The target was a CHY-type domain-containing protein, with this sequence: MKRVYGKQIDRQTRCIHYSTEKDIIAIKFHCCKKFYPCYQCHQESEAHAISVWPSDQFGERAILCGVCGYEHTIRAYLETDRCLKCHSVFNEGCKFHYHLYFEKD

Its site centred on a short strand, I50, S51 and V52, and the loop from E46 to A49 leading into it. Helical residues Y39, Q40 and Q43 formed a further patch, as did F96, H97, H99 and L100, with loop residues Y18, H30, C31 and F102 completing the surface.

The starting design was an 85-residue minibinder: QSAVERAIKELKRVIRALKRYKRLLKNPPDIPEHRNPHMLRKYKRFLRKQIRLAKRQIKRLYKELRRLAKKNGVSYKEAVKKVLQ

The two are predicted to dock like this:
Amino acid sequence: MKRVYGKQIDRQTRCIHYSTEKDIIAIKFHCCKKFYPCYQCHQESEAHAISVWPSDQFGERAILCGVCGYEHTIRAYLETDRCLKCHSVFNEGCKFHYHLYFEKD
Amino acid sequence: QSAVERAIKELKRVIRALKRYKRLLKNPPDIPEHRNPHMLRKYKRFLRKQIRLAKRQIKRLYKELRRLAKKNGVSYKEAVKKVLQ
């Protein structure tokens, strides 16, 4: 599984900010190409502003499943509620933060 | 892509991010998490830090653009006009 950055990250990529059973993804940030569990973890560790993935790069494998290590393209992630490989269900609330990671269509 | 063009593209990207963060701070999304005042305050604090980081980054990137323009014989003034398009 790719390295996930941040403080106090569990084996399934949960962090102190978002740690429910379904908080099992890490996002590769466009600005630095590092995986973090959430935008708060990124802000705590980095000294640069978050940039969003432009829509023409939604083919990039930027969403890591913390359960099985499968890497989703952004486009696939935006169209599923669970991991395409292991079928673990993602936190439904994640969609409310998409605007912090991905360009709006 | 030349180094000057890459710098222009990066500047445009961070300027768009700065504008987006300012808009979000002025009009935060009405999502369930934000109905908790502590979570809304935390979100706004995040945005204020992103704005500060973006401004610092833009300042640094304009200095870099000036250096690259001079090195490559390109007008800095014309490069700045392209950033602001």

It met the target with helix 1 (R13, R20, Y21, L24), helix 2 (Y43, F46, K49, Q50, L53, Q57) and the loop between them (I31, P32, E33). Every structure here was predicted, and every binding outcome was computed from those structures rather than measured.

Carrying F46M/K49Y, the binder was predicted to bind worse than the starting design. On helix 2, F46 had rested against the target's Y39, Q43, I50 and L100, and methionine no longer reached I50. Tyrosine at 49 stayed against target Q43 but lost the lysine's hydrogen bond to that backbone. Either loss could have mattered, and both swaps were dropped.

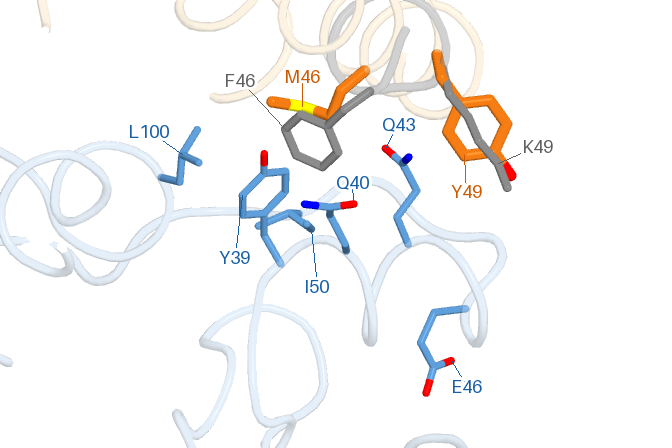
F46M/K49Y near target Y39, Q43, I50 and L100, with old side chains in gray, new ones in orange and target residues in blue. The close-ups each come from a single predicted structure, whose polar contacts are dashed; the text counts only contacts that most of the models share.

With F46I/Q57I, predicted binding went sharply downward. On helix 2, isoleucine at 46 touched target Y39, Q40 and Q43 but missed the hydrophobic I50 and L100. Isoleucine at 57 gave up the glutamine's contact with target H48 and its hydrogen bond to the A49 backbone, which a hydrocarbon side chain cannot make. Binder R13 and P32 lost their contacts too.

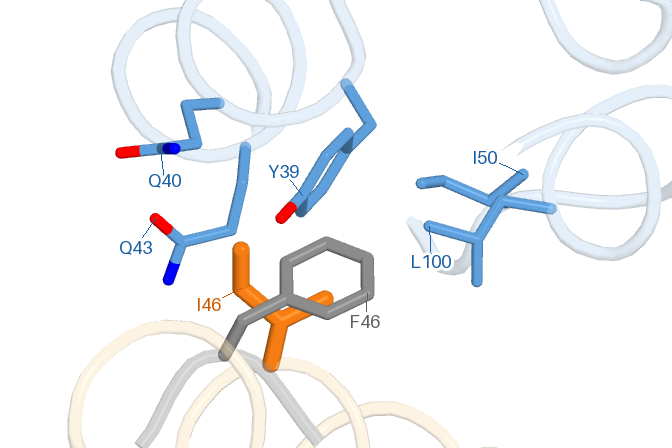
F46I beside target Y39, Q40, Q43, I50 and L100.

In the R20K/I31K variant, the modelled interaction with the target was weakened. Lysine at 20, on helix 1, traded contact with target V52 for a hydrogen bond to the H99 backbone. Lysine at 31, in the loop, stayed on target F96 and added a hydrogen bond to H97. Exposed hydrogen bonds compete with water, which may be why the new ones did not pay off.

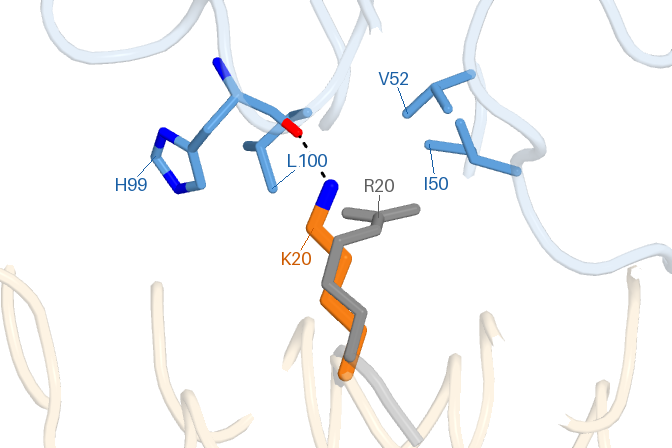
R20K with target I50, V52, H99 and L100.

Carrying R20P/K49H, the binder was expected to attach less firmly. Proline at 20 lost contact with target V52 and, lacking a backbone NH, may have strained helix 1, where R13 also let go of target H30 and S51. On helix 2, histidine at 49 still touched target Q43 but no longer hydrogen-bonded to its backbone.

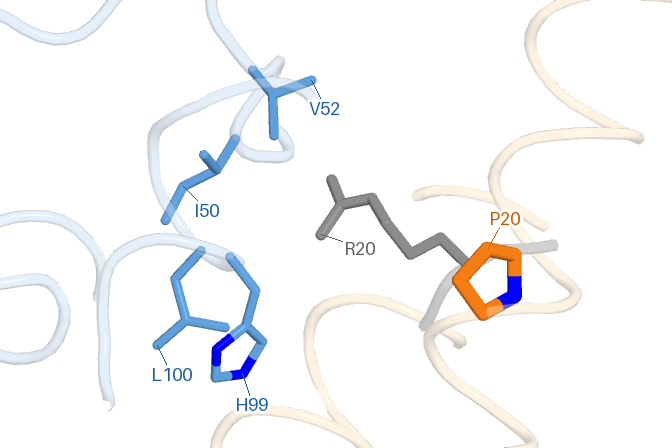
R20P near target I50, V52, H99 and L100.

With L47I alone, predicted binding moved upward, and this became the best design so far. The leucine, on helix 2, had made no lasting contact with the target, and isoleucine only grazed target L100. So faint a contact did little to explain the gain.

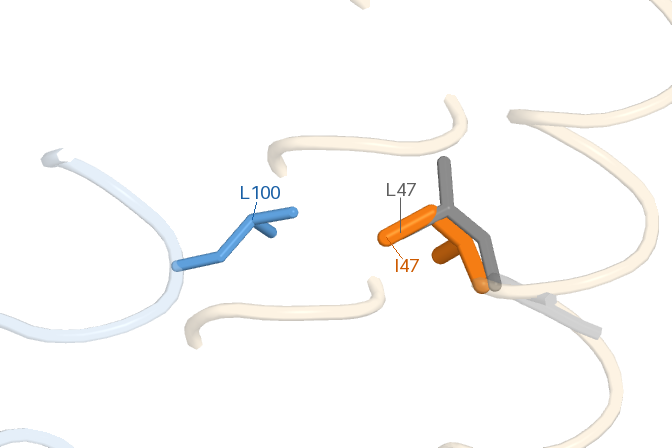
L47I next to target L100.

In the R35N/F46D variant, the computed interaction was roughly preserved, and the L47I design stayed in place. Loop position 35 was off the target before and after. Aspartate at 46 gave up target I50 and L100 but hydrogen-bonded to Y39 and Q43, while binder K42 bonded to target Q40 and binder R60 to the target's A47 backbone. This polar network plausibly made up for the missing ring.

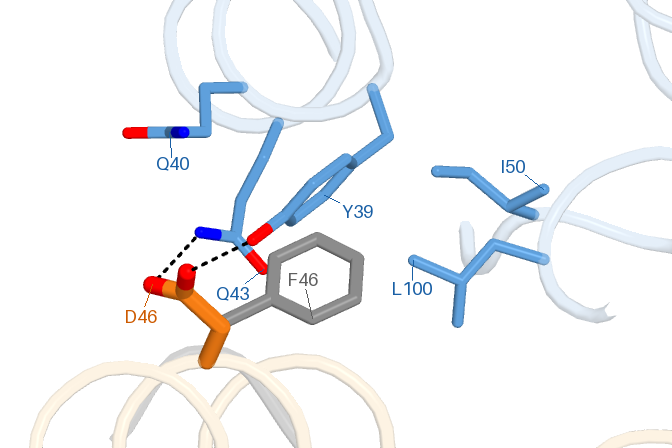
F46D among target Y39, Q40, Q43, I50 and L100.

Carrying Q57N, the binder was predicted to bind far worse than the best design so far. Asparagine kept the amide on a side chain one methylene shorter, and it neither lay against target H48 nor hydrogen-bonded to the A49 backbone. Further along helix 2, binder Q50 also stopped leaning on target I50. As a lone swap, this suggested that position 57 needed glutamine's reach as well as its polarity.

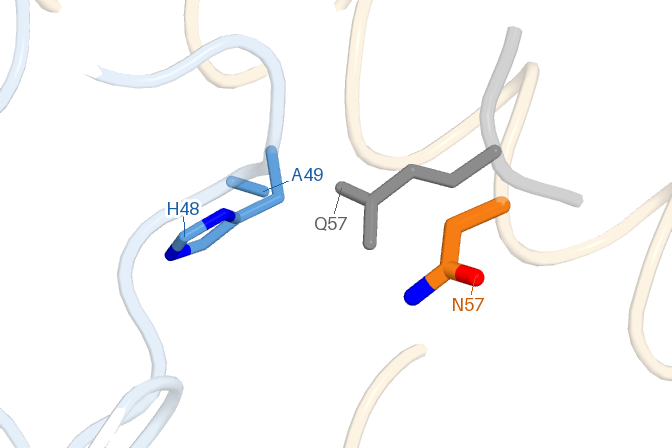
Q57N beside target H48 and A49.

For Y21F/I31T, the direction of predicted binding was upward, and both swaps joined L47I in the best design so far. On helix 1, phenylalanine kept the ring against target I50 while shedding the tyrosine's hydrogen bond to that backbone. In the loop, threonine touched target F96 as isoleucine had. Perhaps the tyrosine hydroxyl cost more to strip of water than its bond repaid, but neither swap could be credited alone.

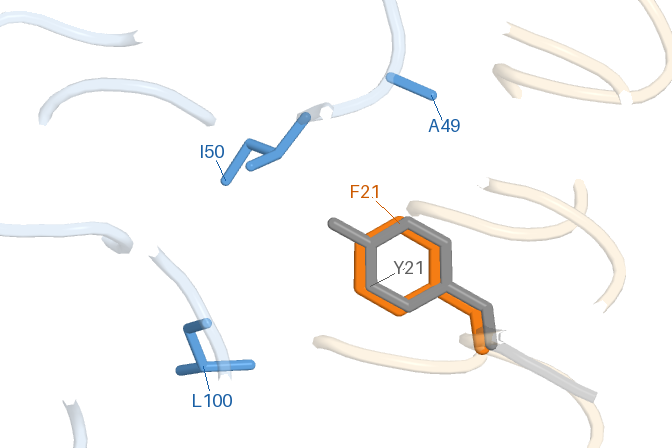
Y21F with target A49, I50 and L100.

In the R20E/L24V variant, the modelled interaction was greatly weakened. R20 had by then been lying against target V52 and donating a hydrogen bond to the H99 backbone, and glutamate, shorter and no donor, did neither. A turn along helix 1, valine only brushed target H99, where leucine had made fuller contact. Binder P29 came off that histidine too, so this side of the interface seemed to loosen as a whole.

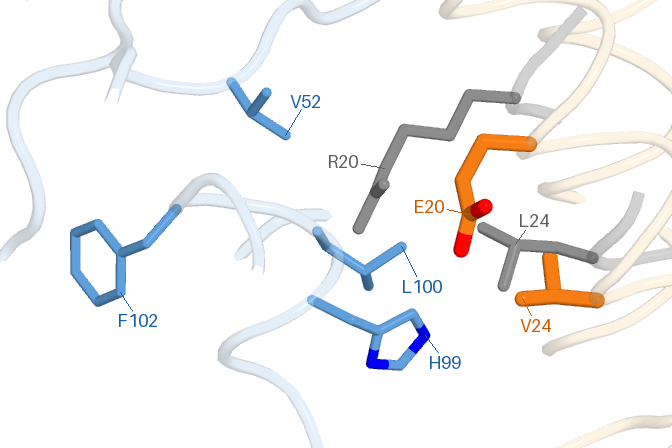
R20E/L24V near target V52, H99, L100 and F102.

Carrying T31E/Q50F, the binder was expected to attach much less firmly. Glutamate in the loop still touched target F96. On helix 2, phenylalanine stayed against target I50 but could not replace the glutamine's hydrogen bond to its backbone, and the binder shifted on the target. A bulky ring facing a polar backbone group was the likelier culprit, though the swaps were not tested separately.

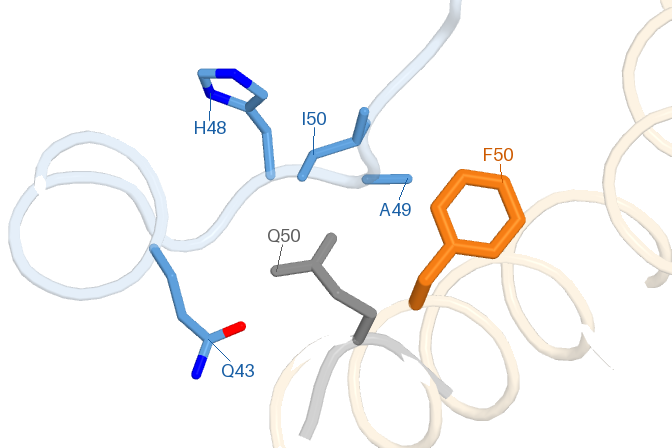
Q50F beside target Q43, H48, A49 and I50.

With D30A/L40R, predicted binding moved in neither direction, and the swaps were not kept. Position 30 in the loop and position 40 on helix 2 had no consistent contact with the target before or after. Making the binder more positive at these spots apparently mattered little.

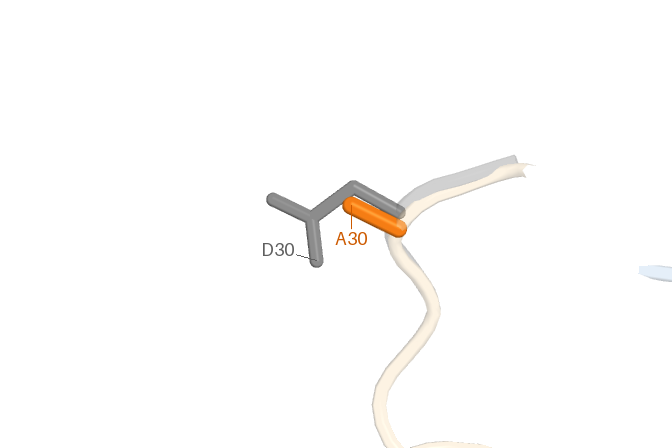
D30A, with no target residue close enough to be drawn.

In the I47L variant, the computed interaction was about preserved, so I47 stayed. Restoring the original leucine on helix 2 removed only the faint touch on target L100. The earlier advantage of isoleucine did not show in this background, a reason to treat it as context-dependent or uncertain.

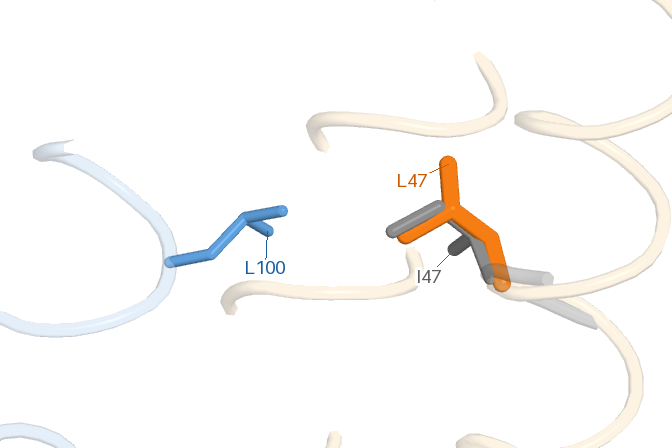
I47L next to target L100.

Carrying F21Y/K49M, the binder was predicted to bind worse than the best design so far. Tyrosine on helix 1 regained its hydrogen bond to the target's I50 backbone. Methionine on helix 2 lay against target Q43 as lysine had, minus the charge, while the backbone of binder F46 lost a hydrogen bond to that glutamine. This fitted a preference for phenylalanine at 21, although K49M could equally have been responsible.

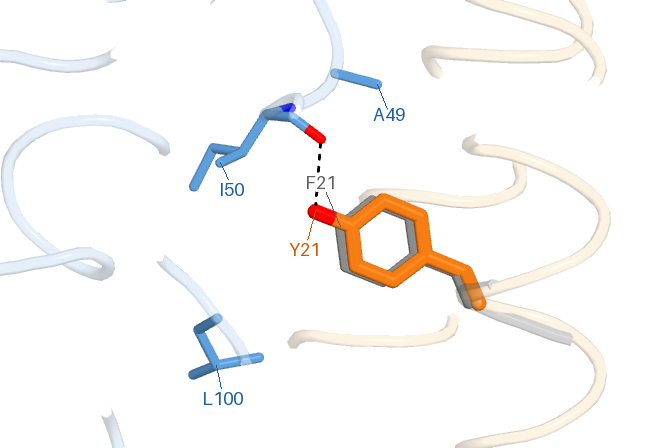
F21Y with target A49, I50 and L100.

With F46I alone, predicted binding went downward. Isoleucine again touched target Y39, Q40 and Q43 without reaching I50 or L100, and its backbone hydrogen bond to Q43 was gone. Nearby on helix 2, binder Y43 came away from target L100. The branched side chain seemed to offer neither the span of phenylalanine nor the compensating hydrogen bonds of aspartate.

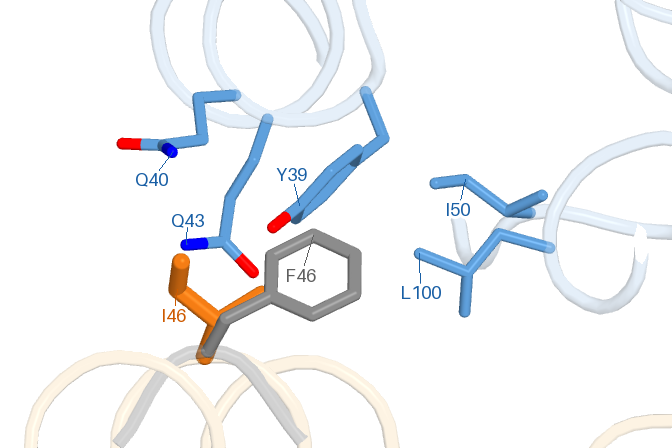
F46I among target Y39, Q40, Q43, I50 and L100.

In the F21M/F46Y variant, the modelled interaction was weakened. Methionine on helix 1 still met target I50, though with a flexible chain in place of a flat ring. Tyrosine on helix 2 kept target Y39, Q43 and L100 but lost I50. Poorer packing around that isoleucine, from either swap or both, was a reasonable reading.

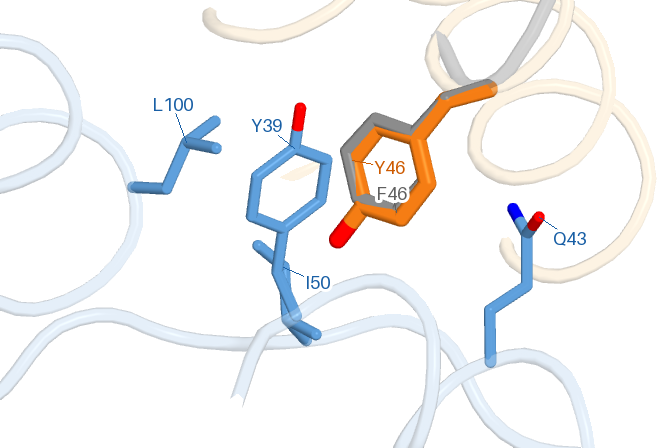
F46Y near target Y39, Q43, I50 and L100.

Carrying F46P, the binder was expected to attach far less firmly. Proline held on to target Y39 and L100 but lost Q43 and I50. The whole binder moved, and its loop residues P29, T31 and P32 came off target H99 and F96. A distortion of helix 2 would account for such distant losses, which new contacts from binder R20, F21 and Q50 did not offset.

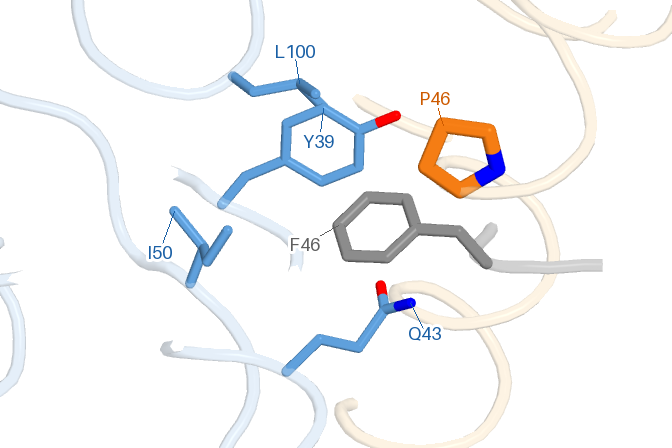
F46P beside target Y39, Q43, I50 and L100.

For L24F/L53I, predicted binding stayed about level, and neither swap was carried forward. Phenylalanine on helix 1 kept target H99 and added L100, while isoleucine on helix 2 touched target H48 and A49 instead of A47 and H48. Both positions appeared to accept another sizeable hydrophobic residue, at least in combination.

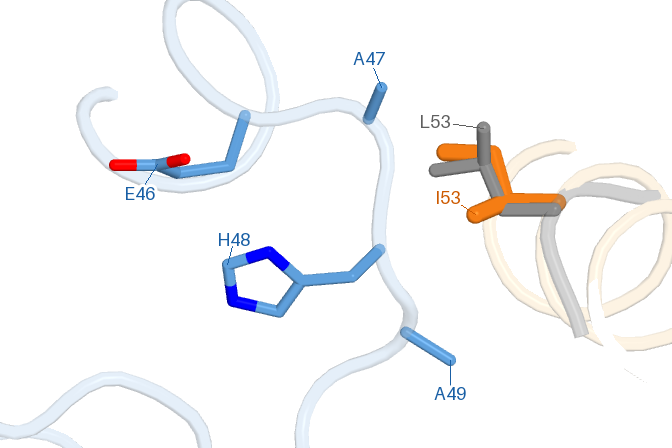
L53I along target E46, A47, H48 and A49.

In the T31I/H34N variant, the computed interaction was strengthened, and both loop swaps were kept. Position 31 returned to its original isoleucine, still against target F96, and position 34 stayed off the target. Isoleucine is a natural partner for an aromatic ring, and asparagine might have helped the loop's shape, but the contacts did not explain the gain; binder Y43 even lost its contact with target L100.

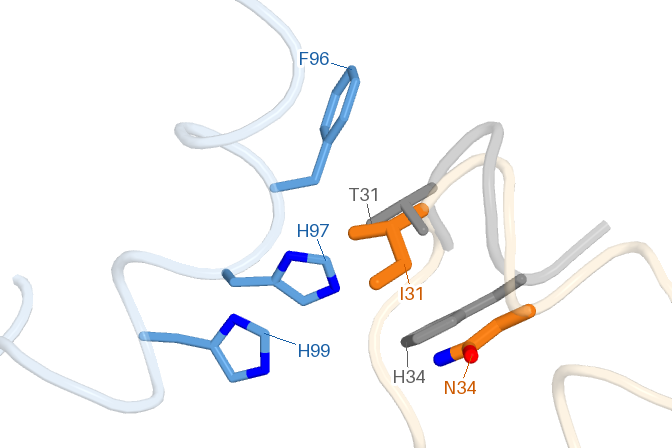
T31I/H34N near target F96, H97 and H99.

That variant was the best overall. It differed from the start by Y21F/H34N/L47I and was predicted to bind far better, with a confidently modelled interface. Its sequence was: QSAVERAIKELKRVIRALKRFKRLLKNPPDIPENRNPHMLRKYKRFIRKQIRLAKRQIKRLYKELRRLAKKNGVSYKEAVKKVLQ

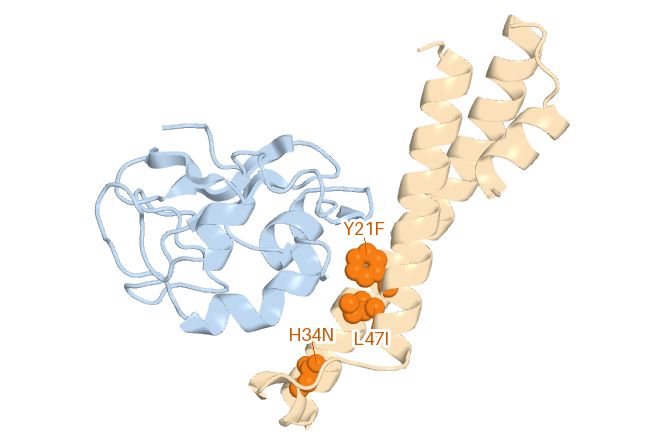
The whole final complex, with the target in pale blue, the binder in pale orange and the side chains changed by Y21F/H34N/L47I as orange spheres.

For this target, the predictions favored a binder whose helix 2 combined hydrophobic packing with hydrogen bonds to the target's backbone. The clearest cases were glutamine at 57, long enough to reach target H48 and A49, and phenylalanine at 46, spanning target Y39, Q43, I50 and L100. Only aspartate, tried alongside R35N, stood in for that ring without a loss. Paired swaps pointed less firmly to glutamine at 50 for the target's I50 backbone, lysine at 49 beside target Q43, phenylalanine at 21 on target I50, and arginine at 20 bridging target V52 and H99. Sizeable hydrophobic residues suited binder positions 24, 31 and 53, while I47 and N34 belonged to the best design without a clear structural reason.

The predictions went against proline in the contacting helices, shorter or nonpolar replacements for the binder's Q57, and isoleucine at 46. They also went against variants containing an aromatic ring at 50 or an acid at 20, and an added hydrogen bond was no guarantee of better predicted binding.